# Fitting a minibinder to a DUF982 domain

The binder covers a mostly helical surface of a DUF982 domain-containing protein from an unclassified Mesorhizobium, where nonpolar side chains lie beside an arginine-rich stretch.

Target: MDHAHAISLVTMARHAWLNGFPITADVYMRQALRCANRLRDGRYKRQIFVIRNKMRPRVAAALSPSPVGV

Starting minibinder: NLLKRAKSIANQARELMEGVDDDSPEGKKMLAYMLQLANILEQIIKVKGDPKKVEKLLKEMEEVLAKIREVRKKVEAKENQ

Modelled complex:
């Protein structure tokens, strides 16, 4: 498995994100992180981690059920 | 609310994946199933206003969640050995 595969997953995540599907985008990013772990590419792993952290609020909102009791 | 139920199924799946090594055979399988769930949820959002189609997609999500539960049981069985 090479860096091209991980880059492809990040590209698919960006497309899903721009289309308004943050949950799908996060799954692609998780798969990319797995690839980066296997390559033992610490720099690329950190880049993916930073992107996922920026995505977290919107992913959490997309997974949040309707407010009940709020 | 059908969308609320779809999100609940996705959240349950994410909880079942906690602590699982994504590089393991089980982790790889669960990630593939989670992608299926995410795609189905995307379809539910796109077809909004058609409750029969959304109900069918929810049934599919429940089936995928059941598969994730089966994989989770294998992870727990290995941890007990």
């Amino acid at each position: 498995m090479d860096h091209a595969h991980a880059i492809s997953l990040v590209t698919m995540a960006r497309h899903a994100w721009l289309n308004g599907f943050p949950i799908t985008a996060d799954v692609y990013m998780r798969q990319a992180l797995r690839c980066a772990n296997r390559l033992r590419d610490g720099r690329y792993k950190r880049q993916i981690f930073v992107i996922r952290n920026k995505m977290r609020p919107r992913v959490a909102a997309a997974l949040s059920p309707s407010p009940v009791g709020v | 609310n059908l969308l609320k139920r779809a999100k609940s199924i996705a959240n349950q799946a994410r909880e079942l994946m906690e602590g699982v090594d994504d590089d393991s055979p089980e982790g790889k399988k669960m990630l593939a199933y989670m992608l299926q769930l995410a795609n189905i949820l995307e379809q539910i959002i796109k077809v909004k206003g058609d409750p029969k189609k959304v109900e069918k997609l929810l049934k599919e999500m429940e089936e995928v969640l059941a598969k994730i539960r089966e994989v989770r049981k294998k992870v727990e069985a290995k941890e007990n050995q």

Every structure here is computed, and each verdict on binding comes from assessing those models, not from measurement. Each trial mutates the reference, the best design so far. Mutations always belong to the binder.

## Trial 1: E42W

Problem: What does E42W do in helix 2?

Solution: It comes out far behind in the prediction. The glutamate lay against target F21, but with tryptophan no reliable complex emerges. The large ring may not fit.

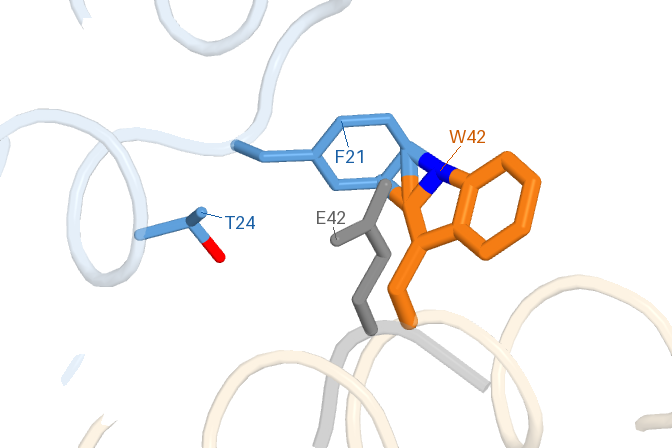
E42W near F21 and T24, with the old side chain gray, the new one orange and target residues blue. The close-ups each come from a single predicted structure, whose polar contacts are dashed; the discussion ignores those that don't recur across predictions.

## Trial 2: D22K

Problem: How does D22K, a charge reversal in the loop, fare?

Solution: The prediction is about level. The salt bridge to target R30 goes, while lysine still touches target R34. The binder shifts, and new helix 2 contacts with target V27 and Q31 may compensate.

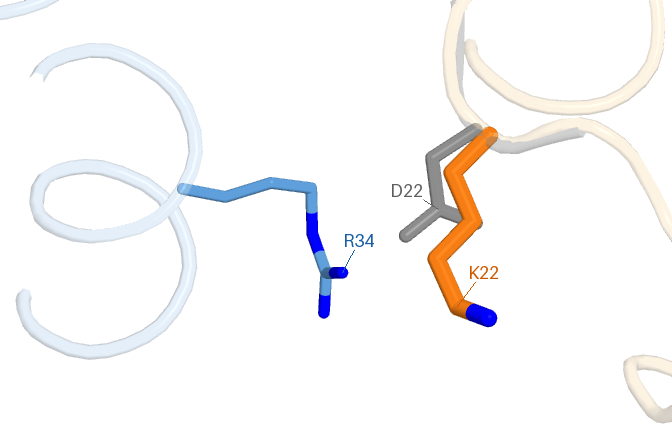
D22K beside target R34.

## Trial 3: I45R

Problem: What follows from I45R in helix 2?

Solution: The variant falls behind in the prediction. Isoleucine rested against target F21, whereas arginine only grazes target A62, and binder R14 loses its salt bridge to target D26. The aromatic ring probably prefers a nonpolar neighbor here.

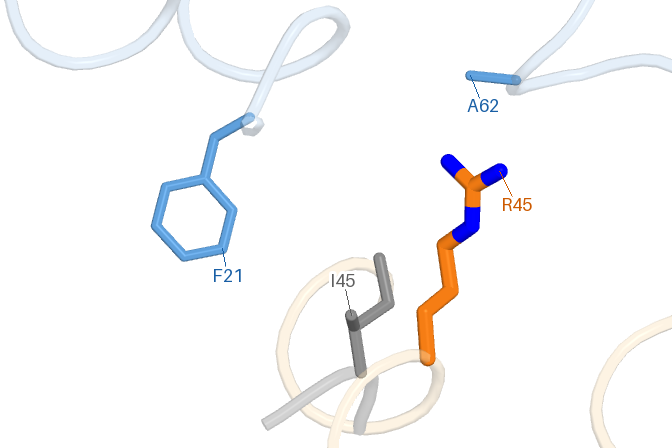
I45R with target F21 and A62.

## Trial 4: K4R, N11Y, D22I

Problem: What if K4R and N11Y in helix 1 join D22I?

Solution: The prediction puts them behind. K4 and N11 only skimmed target P65 and L63, while D22 paired with target R30. No trustworthy pose remains to show which mutation matters.

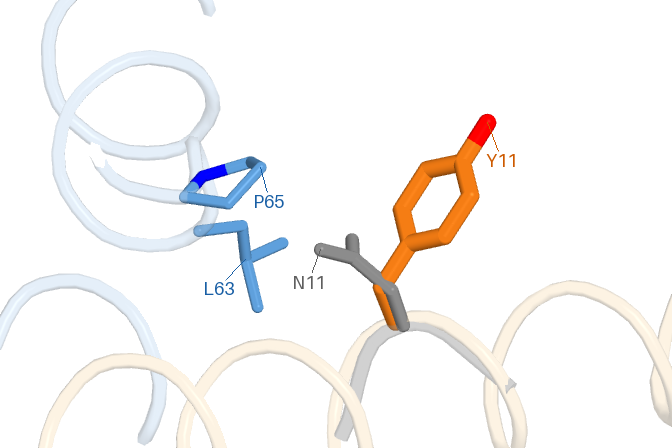
N11Y near target L63 and P65.

## Trial 5: K7I, K28A, E42W

Problem: How do K7I, K28A and E42W fare together?

Solution: They land far behind in the prediction. K7 touched target L63 and K28 touched target R34, but the new arrangement is uncertain. E42W did similar damage alone and could suffice as an explanation.

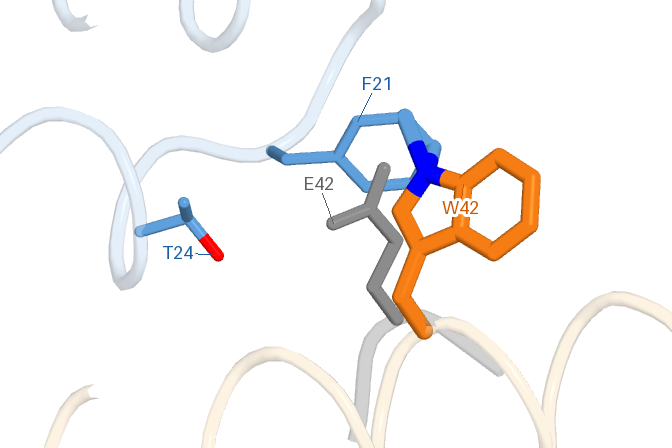
E42W near target F21 and T24.

## Trial 6: A10R, D22E, K28L

Problem: What comes of A10R, D22E and K28L?

Solution: This set trails in the prediction. Position 10 still just brushes target L63, and L28 trades target R34 for M1. E22 keeps its charge yet loses the bridge to target R30, and binder R14 leaves target D26 and L63. No single cause is isolated.

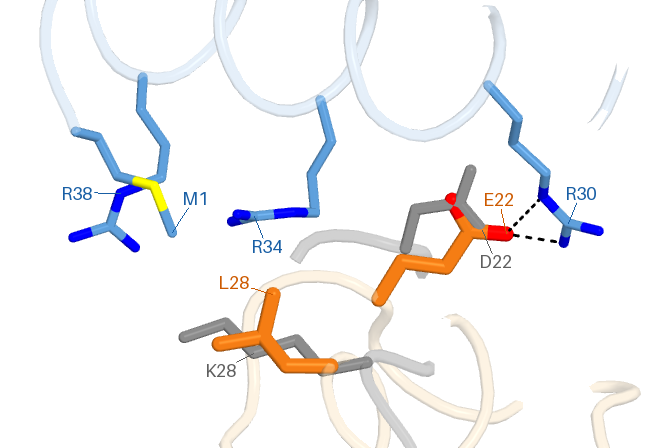
D22E and K28L with target M1, R30, R34 and R38.

## Trial 7: D23N

Problem: What does D23N, removing a loop charge, do?

Solution: It comes out ahead in the prediction. Aspartate formed a salt bridge with target R34; asparagine only lightly touches target R34, N37 and R38. However, binder D22 gains a backbone hydrogen bond to R34, suggesting that the neutral amide lets the loop settle better. D23N is carried forward.

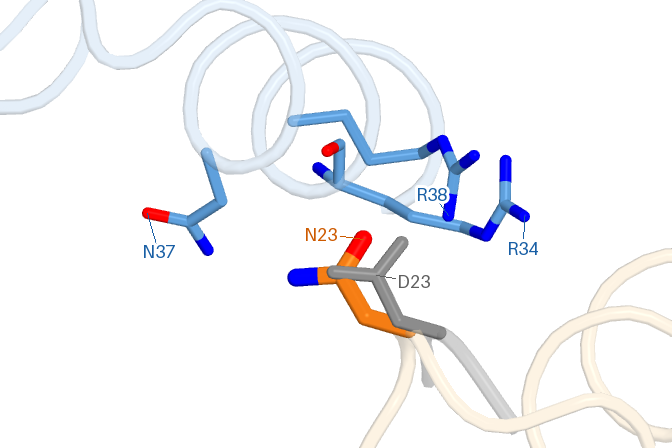
D23N with target R34, N37 and R38.

## Trial 8: K7Q, L35K, E42R

Problem: How does the new reference respond to K7Q, L35K and E42R?

Solution: The variant drops far behind in the prediction, without a dependable pose. K7 hydrogen-bonded to the backbone of target S64, L35 lay against target V27 and Y28, and E42 hydrogen-bonded to target I23 and T24. Burying a charge at 35 or reversing one at 42 could each be costly.

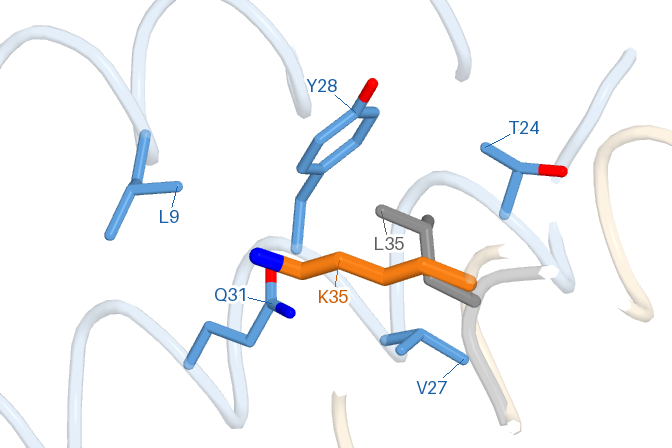
L35K among target L9, T24, V27, Y28 and Q31.

## Trial 9: N23L, M34I, L41Y

Problem: What happens with N23L, M34I and L41Y?

Solution: The prediction leaves them far behind, with no credible placement. Leucine removes the amide near target N37, while M34I and L41Y reshape side chains that met target V27 and I23. Lost polarity or crowding could be responsible.

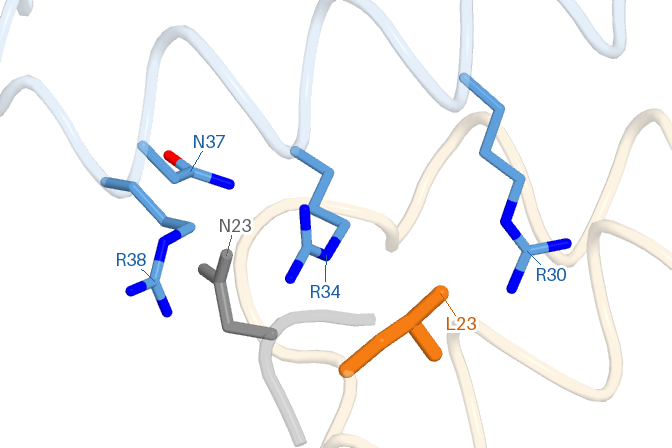
N23L near target R30, R34, N37 and R38.

## Trial 10: N11A, R14Y, A32K

Problem: What do N11A and R14Y in helix 1 do alongside A32K?

Solution: They come out far ahead in the prediction. Where R14 touched target L63, Y14 also covers target V27 and hydrogen-bonds to target D26, a good match for a ring bearing a hydroxyl. A11 gives up a hydrogen bond to the L63 backbone, and position 32 still only skims target Q31. Binder N23 gains hydrogen bonds to target R34 and N37. Tyrosine is a plausible contributor, but is never tested alone. All three mutations are carried forward.

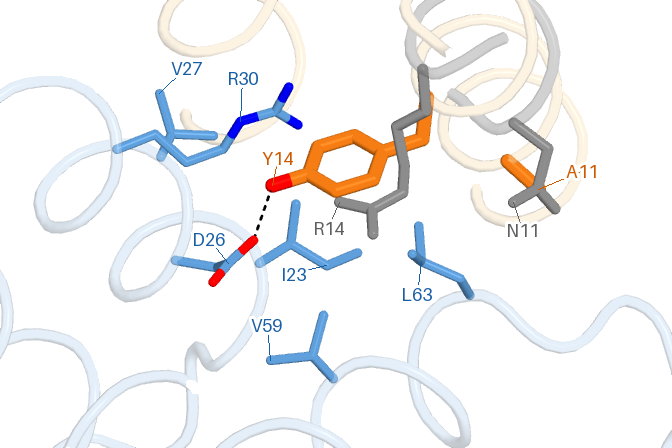
R14Y and N11A with target I23, D26, V27, R30, V59 and L63.

## Trial 11: L16A, K28E, M30L

Problem: Where do L16A, K28E and M30L leave the design?

Solution: They leave it behind in the prediction. Positions 16 and 30 make no lasting target contact before or after. E28 forms a salt bridge with target R34, but the binder moves and N23 loses its hydrogen bonds.

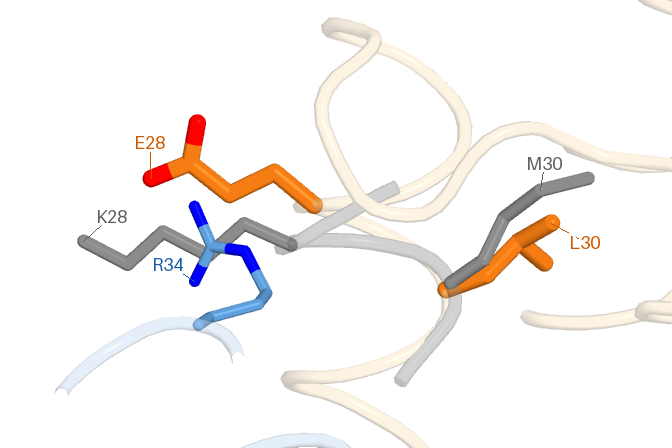
K28E and M30L, with target R34.

## Trial 12: K28E

Problem: What does K28E do alone?

Solution: It also finishes behind in the prediction. A like-charge encounter with target R34 becomes a salt bridge, which sounds attractive. Yet the pose shifts and binder N23 again lets go of target R34 and N37. The new pair apparently costs more than it supplies.

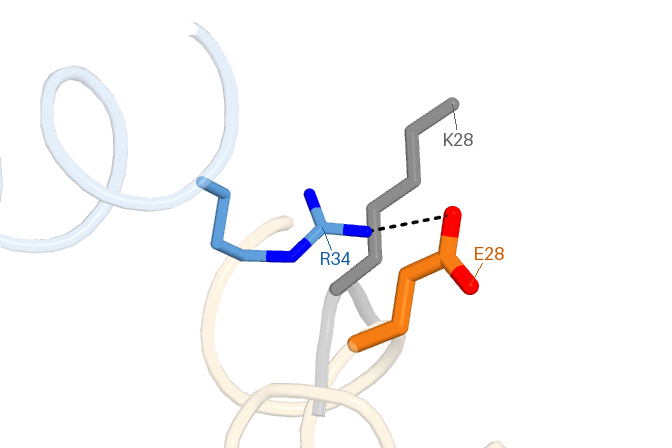
K28E beside target R34.

## Trial 13: Q36K

Problem: Does Q36K in helix 2 matter?

Solution: The prediction is essentially unchanged. Neither side chain steadily touches the target, which probably explains the indifference. The reference keeps glutamine.

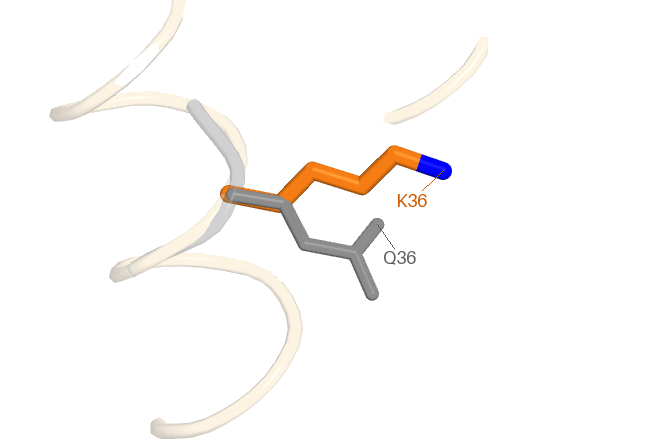
Q36K, with no target residue close enough to draw.

## Trial 14: E42A

Problem: What follows from shortening a side chain with E42A?

Solution: The design slips behind in the prediction. Glutamate touched target F21 and hydrogen-bonded to target T24; alanine does neither. The binder shifts and N23 loses its hydrogen bonds, suggesting that E42 helps position the whole interface.

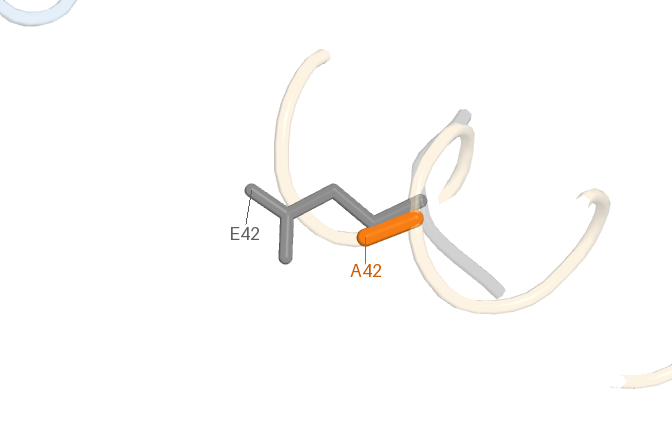
E42A, with no target residue close enough to draw.

## Trial 15: E42M

Problem: How does the longer, nonpolar E42M fare?

Solution: It too comes out behind in the prediction. Methionine meets target M12, H15, A16 and Y28 in a shifted pose, without the hydrogen bonds from position 42 or binder N23. Nonpolar contact seems a poor substitute for the carboxylate.

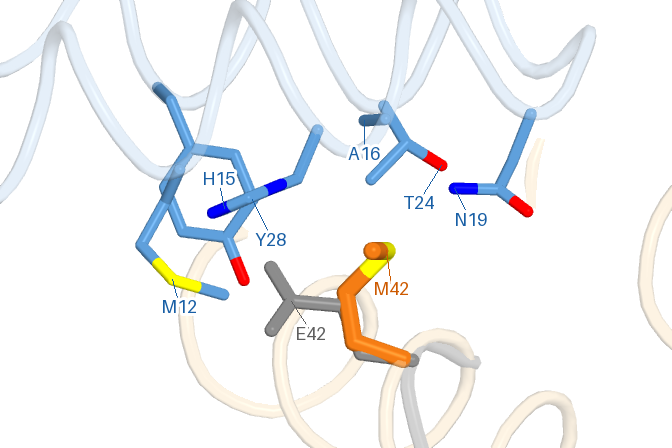
E42M among target M12, H15, A16, N19, T24 and Y28.

## Trial 16: K4R, K28E, E42A

Problem: What happens when K4R, K28E and E42A are combined?

Solution: The prediction places them far behind. R4 loses a faint contact with target P65. E28 pairs with target R34, but the hydrogen bonds of E42 and N23 vanish as the binder moves. The separate costs of K28E and E42A may accumulate.

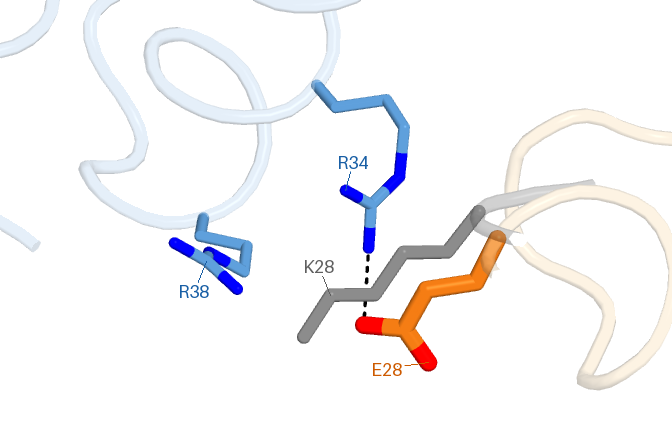
K28E with target R34 and R38.

## Trial 17: K4R, P25E, E42A

Problem: What about K4R and P25E with E42A?

Solution: This variant ends up behind in the prediction. None of the new side chains holds a target contact, and the shifted pose again lacks the N23 hydrogen bonds. The result resembles E42A alone.

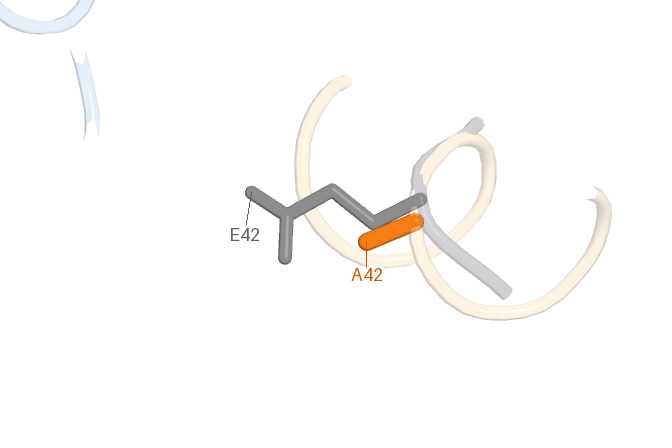
E42A, with no target residue near enough to show.

## What this target wants

The best design comes from trial 10 and carries N11A, R14Y, D23N and A32K. It is far ahead of the start in the prediction, with a confidently modelled interface.

Final sequence: NLLKRAKSIAAQAYELMEGVDDNSPEGKKMLKYMLQLANILEQIIKVKGDPKKVEKLLKEMEEVLAKIREVRKKVEAKENQ

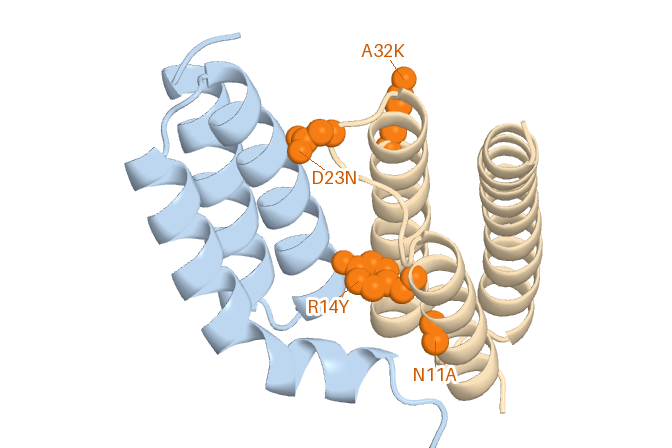
The final complex, with the target pale blue, the binder pale orange and the mutated side chains as orange spheres.

The predictions favor a nonpolar center: binder M34, L35 and A38 cover target I23, T24, V27 and Y28, while L31 lies along target R30, Q31 and R34. Isoleucine is preferred to arginine at 45, near target F21.

Around that center, they favor well-placed polar groups: glutamate at 42 for target T24, a neutral asparagine at 23 for target R34 and N37, and probably tyrosine at 14 for target D26, V27 and L63. Binder D22 pairs with target R30, though lysine did about as well in the starting design.

They disfavor tryptophan, alanine or methionine at 42, and glutamate at 28. A new salt bridge or nonpolar contact is best judged by what happens to the rest of the modelled interface.